# Side-chain swaps in a minibinder for a PaaI family thioesterase

The target is a PaaI family thioesterase from Alloalcanivorax.

Target sequence: MGQFDRIAEMMTPPFLRLLGVETVSIESGRVVSRLPVREALHQQNGYVHAGAVGTLADHTAGAAAGTLLDDAHMPLTAEYKVNMLRPALGVALVCEATVLKAGRALTVAESEVFAEDEQGQRKLIAKATVTLAIVPVR

Starting binder: SPPLSSEQGARERQYEFERRILLTMRVTAQRLIEQNRRAGDPEWVRYFEEQLAKVLREMEELARKHAREAAAS

Folding the sequences together gives this model.
Amino acid sequence: MGQFDRIAEMMTPPFLRLLGVETVSIESGRVVSRLPVREALHQQNGYVHAGAVGTLADHTAGAAAGTLLDDAHMPLTAEYKVNMLRPALGVALVCEATVLKAGRALTVAESEVFAEDEQGQRKLIAKATVTLAIVPVR
Amino acid sequence: SPPLSSEQGARERQYEFERRILLTMRVTAQRLIEQNRRAGDPEWVRYFEEQLAKVLREMEELARKHAREAAAS
């Protein structure tokens, strides 16, 4: 198991497993994840719950930050802001996260969340800026 | 030779973007310093103070680079 596989595994906590988040790709400073849409993720109006969208954006950004760290450090979210741009309608959400700037104690990453329809067409539905504190693993 | 304003516009937008990222890091570092001072954890205070100092130096370097590029156009 390569270091990126181990990072992806370590960054899939029980809550993300409950949601069903999948890792699509891991590259240095860039991670793509996917969240198949299920009824349990919906709000009353049939859209994917904003909490699921935010969790996907935050998790994927943290994973992207993690790809730039050695085993002695881990990213912990200090803050994030999510701009909801379109209703989250589709068969899956896809999140693409990229590190914008890596600092010693802080990293800033950006997540773009897309909704994918049955034909595989994607629309941008949310964008997040995530600031991560880089802390030692205990 | 023209449109130098188009290339200058792109450089200015990139400068503003990079500066905004550093400003975000500055504010976050300052908040984490204050939170850890209130929590009585001086090792975390020093940790984020080092990040803040680095961010401030990077902001100065970015500003100097921007000024040099503006003077060279």

All structures and binding outcomes here are computed predictions, not measurements.

## Y47F

Would Y47F strengthen the binder's grip on the target?

No, it is predicted to weaken it. Y47, on the binder's second helix, rests against target A105 and I134 and hydrogen-bonds to the I134 backbone. Phenylalanine lacks the hydroxyl, which may matter in this design, but the variant has no reliable pose to confirm that.

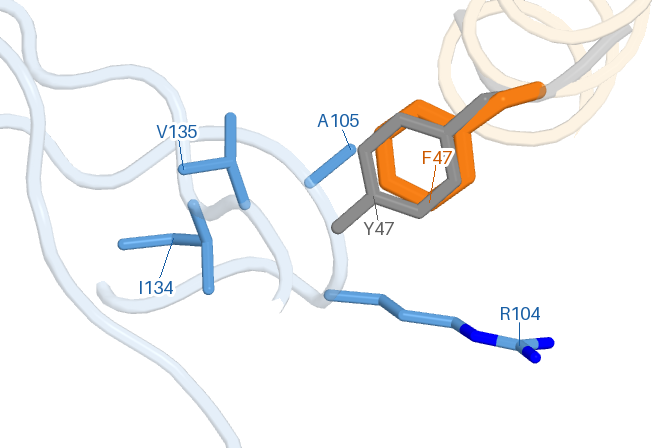
Y47F overlaid on the earlier pose near target A105 and I134, with the old side chain gray, the new one orange and target residues blue. Each close-up shows one of several predicted models, with close polar atoms joined by dashes; the text goes by what most predictions agree on, which may be fewer bonds.

## I21V, L22V, Y47G and Q51M

Would I21V, L22V, Y47G and Q51M together hurt binding?

Yes, they are predicted to hurt. On the first helix, I21 touches target L100, K101 and V108, and L22 touches K101. Valines shorten both, and glycine removes the Y47 ring. Methionine cannot reproduce the hydrogen bonds from Q51, on the second helix, to the backbone of target R104 and A105. The pose is uncertain, and no single swap can be blamed.

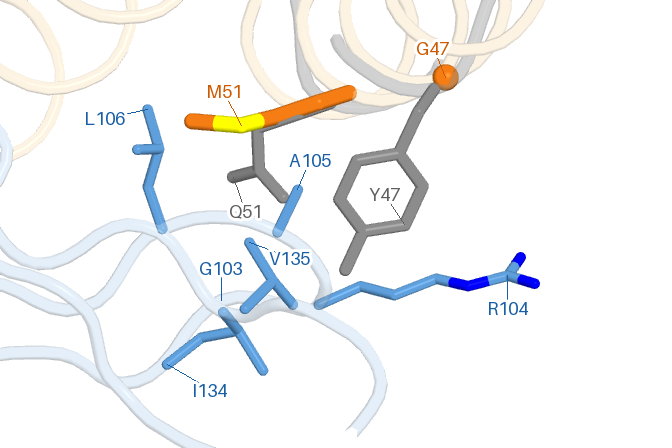
Q51M and Y47G overlaid on the earlier pose near target R104, A105, L106 and I134.

## R31H and Q51V

Would R31H with Q51V help or hurt the interaction?

Hurt, the prediction says. R31, on the first helix, forms a salt bridge with target E79, while histidine is shorter and mostly uncharged. Valine at 51 has no polar group for the target's loop backbone. Either loss could matter, and no dependable pose emerges.

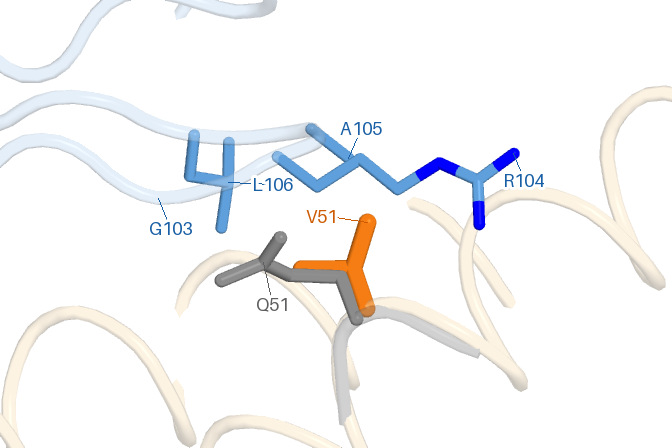
Q51V overlaid on the earlier pose beside target G103 to L106.

## I21T and F48Q

How do I21T and F48Q affect recognition of the target?

Predicted recognition suffers. I21 lies against the target strands, and F48, on the second helix, covers target A105 and A133. Both swaps put polar groups where hydrophobic ones sat, a plausible cost, though the variant cannot be placed with confidence.

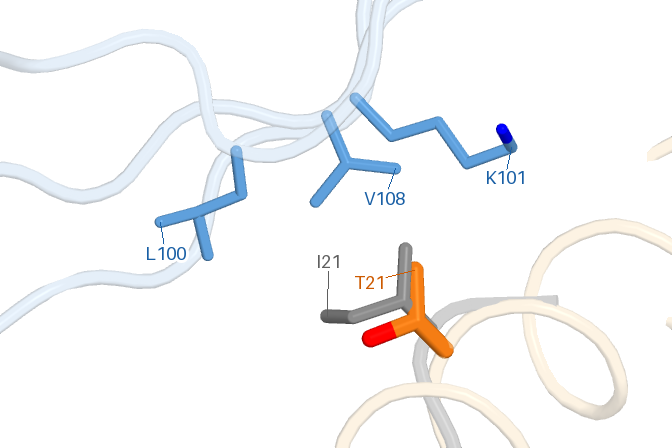
I21T overlaid on the earlier pose near target L100, K101 and V108.

## Q51E

Is Q51E harmful or helpful to the complex?

Helpful, by a large predicted margin. E51 keeps glutamine's hydrogen bonds to the backbone of target R104 and A105 and adds the L106 backbone. It also packs against R104, as binder Y47 now does. A carboxylate is a strong hydrogen-bond acceptor, so it probably suits the loop's backbone NH groups better than an amide does. This variant becomes the incumbent, the best design so far.

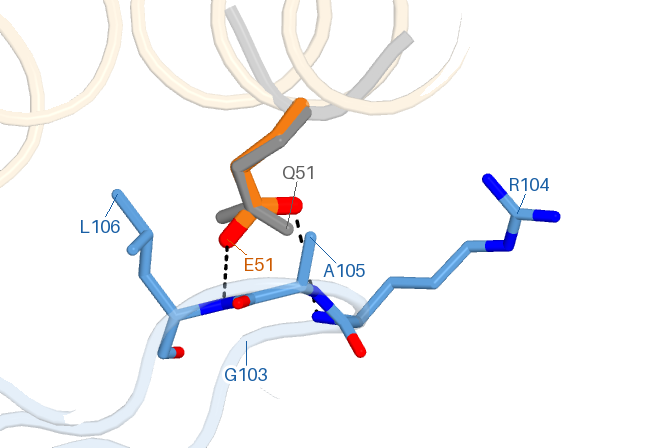
Q51E beside target G103, R104, A105 and L106.

## M25I and K54Y

Would a variant with M25I and K54Y be preferred over the incumbent?

No, the incumbent is predicted to bind far better. On the first helix, I25 touches target K101, L106 and V108, as methionine does. On the second, Y54 leans on target R104, which lysine only grazes, while binder Y47 and E50 lose their contacts with that arginine. A poorly fitting branched side chain or a disturbed R104 could be responsible.

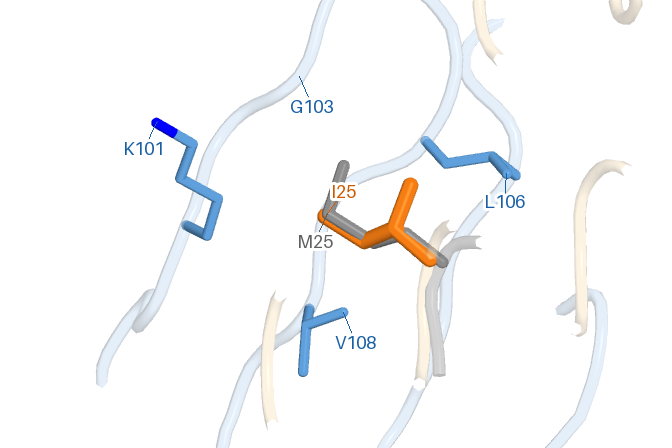
M25I among target K101, G103, L106 and V108.

## I21M

Would I21M tighten the binder's hold?

No, the modelled hold weakens. M21 still meets target L100, K101 and V108, but neighbouring binder L22 loses K101. The stiffer, branched isoleucine may seat this part of the helix better.

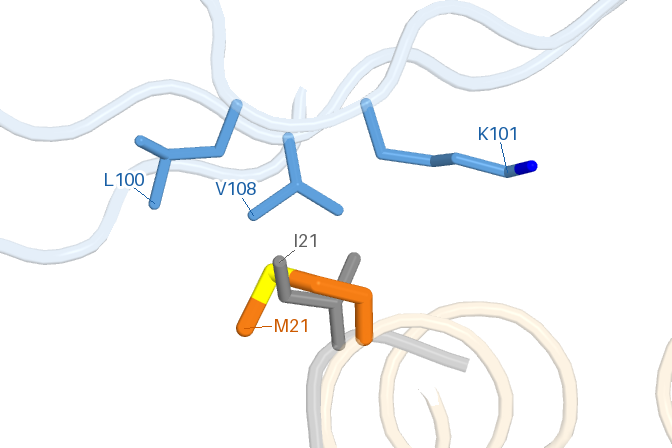
I21M against target L100, K101 and V108.

## E51W

Would E51W hurt how the binder sticks?

Yes, it is predicted to hurt badly, and no credible pose remains. Tryptophan is bulky and cannot accept the hydrogen bonds that glutamate likely takes from the backbone of target R104 to L106.

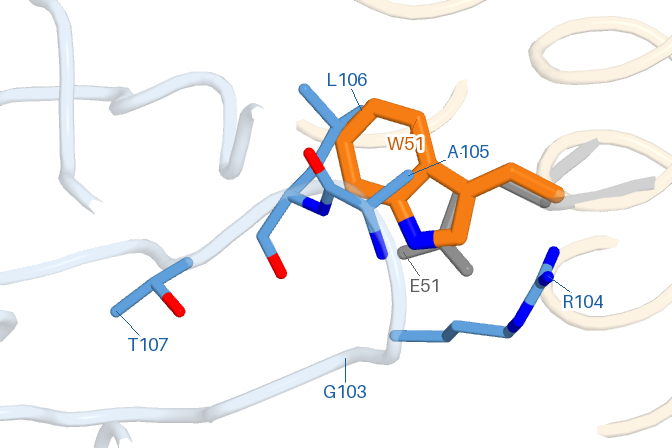
E51W overlaid on the earlier pose beside target G103 to T107.

## E50D

Would E50D help or hurt?

Neither, really, in the prediction. E50, on the second helix, forms a salt bridge with target R104. The shorter aspartate loses it, and binder K54 now sits near the like-charged arginine. The bridge seems to contribute little, and the incumbent stays.

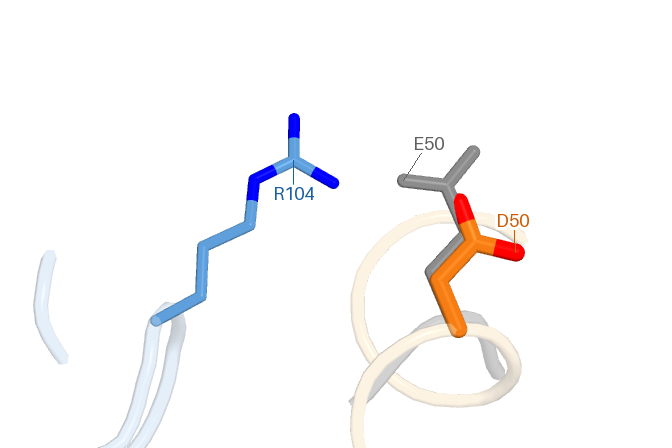
E50D near target R104.

## M25F

What does M25F do to recognition?

Predicted recognition suffers greatly. F25 keeps the contacts with target K101, L106 and V108 and adds T107. Binder Y47 gains a backbone hydrogen bond with target R104, while binder T28 loses its hydrogen bond to target E79. A rigid ring may fit poorly where flexible methionine adapts, however much it touches.

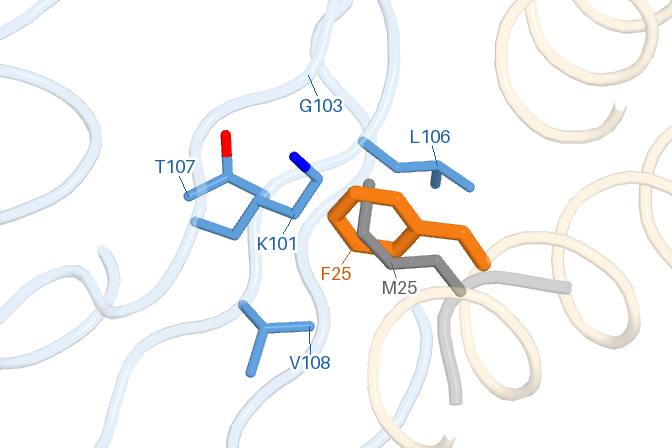
M25F among target K101, L106, T107 and V108.

## T28V and W44L

Are T28V and W44L harmful or helpful?

Helpful, according to the prediction. T28, on the first helix, hydrogen-bonds to target E79 and packs against L106 and T131. Valine gives up the bond but packs against all of them. On the second helix, W44 lies on target V135 and P136, whereas leucine makes no lasting contact. A nonpolar residue at 28 may suit the strand surface, but neither swap is tested alone. Both pass into the new incumbent.

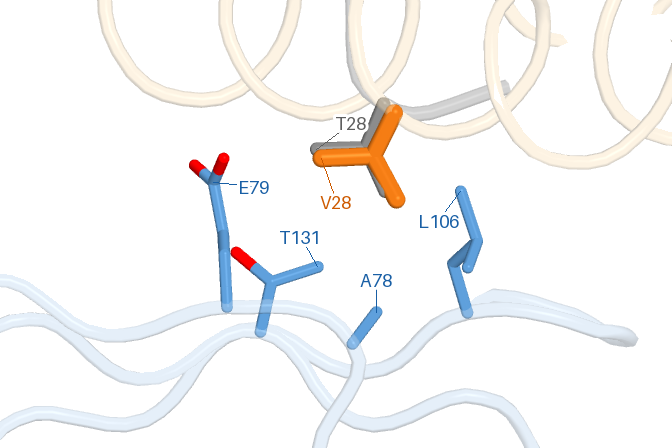
T28V near target A78, E79, L106 and T131.

## S6G and K54E

Would a variant with S6G and K54E be preferred?

No, neither it nor the incumbent is predicted to bind better. Position 6, on the first helix, stays clear of the target either way. E54 removes the like-charge pairing with target R104 but forms no steady contact of its own. The swaps are not kept.

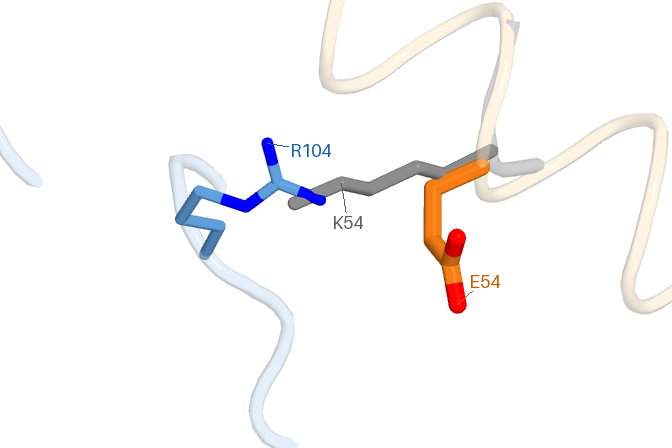
K54E near target R104.

## V27S

Would V27S strengthen the grip?

No, predicted binding stays roughly where it was. Neither valine nor serine at this first-helix position has a steady contact with the target, which probably explains the indifference. V27 stays.

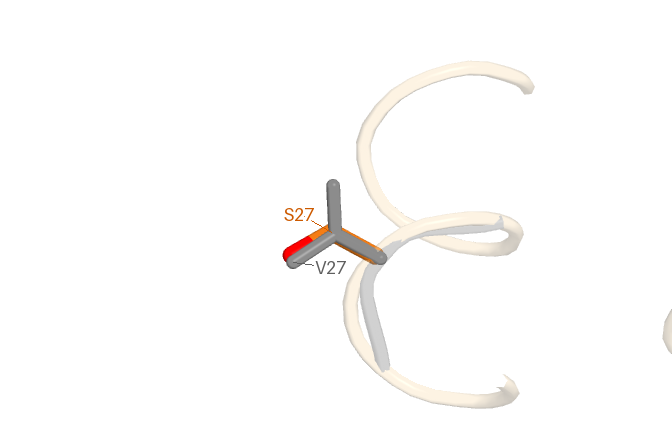
V27S, with no target residue close enough to draw.

## A10E, T24I, Y47N and A70V

Would A10E, T24I, Y47N and A70V together hurt binding?

No, they should help, the prediction says. Positions 10 and 70, on the first and second helices, remain out of contact. On the first helix, T24 grazes target E79 and T131, and isoleucine extends that light touch to V108 and T129. N47 merely brushes target A105, giving up tyrosine's packing and its hydrogen bond to I134.

Elsewhere, binder E43 gains a salt bridge with target R138, binder L44 settles on V135, and binder E50 loses R104. The gain cannot be assigned to one swap, but Y47 is evidently dispensable in this setting. All four are carried into the new incumbent.

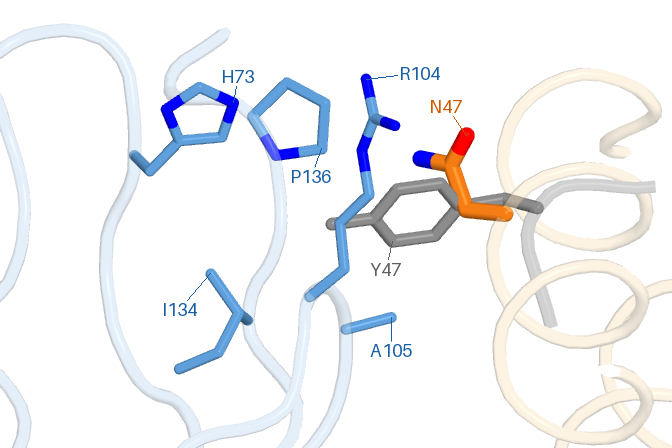
Y47N near target R104, A105, I134 and P136.

## R31K and E51L

Would R31K with E51L help or hurt?

Hurt, severely, in the prediction, and no trustworthy pose is found. Lysine keeps the charge that R31 offers target E79, with less reach. Leucine cannot hydrogen-bond to the loop backbone as E51 does. Given E51W, the lost glutamate is the likelier cause, though R31K may contribute.

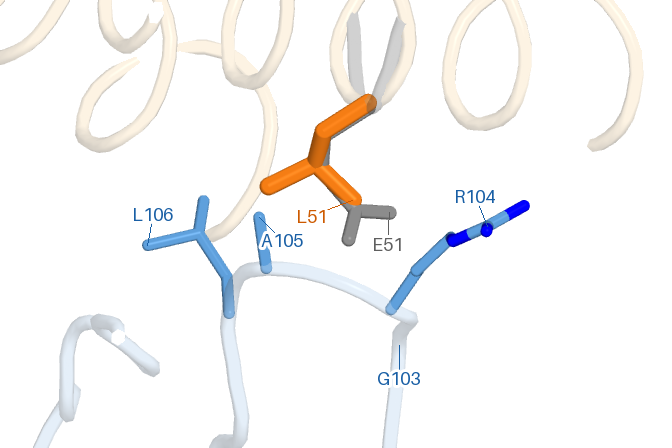
E51L overlaid on the earlier pose beside target G103 to L106.

## I24K

How does I24K affect recognition?

Predicted recognition looks essentially the same. Lysine trades isoleucine's glancing contacts with the target strands for a salt bridge with E79. Binder R31 already pairs with that glutamate in the incumbent, so another partner may add little. I24 stays.

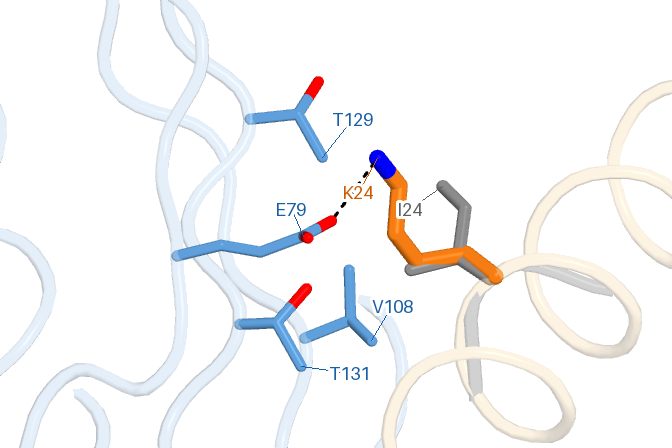
I24K near target E79, V108, T129 and T131.

## F17Q and L44Y

Are F17Q and L44Y harmful or helpful?

Harmful, as modelled. F17, on the first helix, packs against target L100, which glutamine scarcely reaches. Y44 keeps leucine's contact with target V135, and binder F48 gains L106, but binder D41 and E43 lose their salt bridges with target R138. Lost hydrophobic cover, lost charge pairing or both could explain the decline.

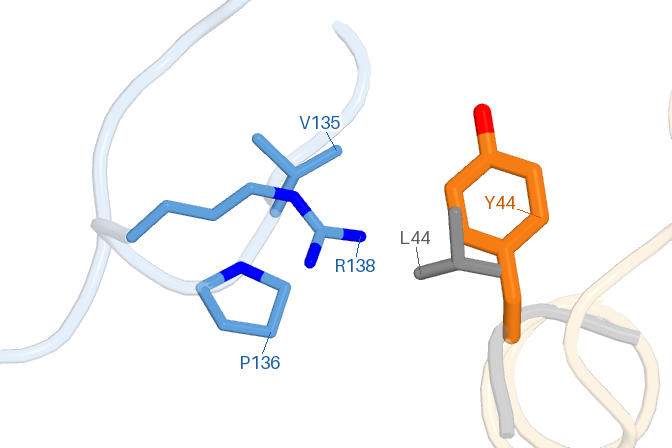
L44Y near target V135, P136 and R138.

## What the predictions favor

The best design overall carries A10E, T24I, T28V, W44L, Y47N, Q51E and A70V. It is predicted to bind far better than the starting binder, with a confidently modelled interface.

Final binder: SPPLSSEQGERERQYEFERRILLIMRVVAQRLIEQNRRAGDPELVRNFEEELAKVLREMEELARKHAREVAAS

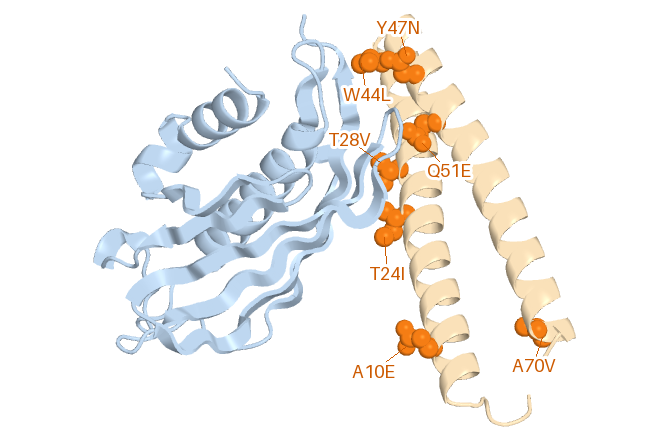
The final complex, with the target pale blue, the binder pale orange and side chains that differ from the start as orange spheres.

Most clearly, the predictions favor glutamate at binder position 51, hydrogen-bonded to the backbone of target R104, A105 and L106. Glutamine is much less effective, and every variant with a hydrophobic residue there fares worse.

They also favor well-fitted hydrophobic side chains along the target strands: F17 on L100, I21 and L22 on K101, flexible M25 among K101, L106 and V108, and V28 on L106 and T131. From the second helix, F48 covers target A105 and A133, and L44 covers V135. Support is firmest for I21 and M25, where single swaps lose ground.

Salt bridges complete the modelled interface: binder R31 with target E79, E58 with K101, and D41 and E43 with R138, although none is tested alone. Binder positions 24, 27 and 50 tolerate the single swaps tried.

The predictions argue against removing the carboxylate at 51, putting a ring at 25, replacing isoleucine at 21, or making 17 or 48 polar, though that last caution rests on combined swaps.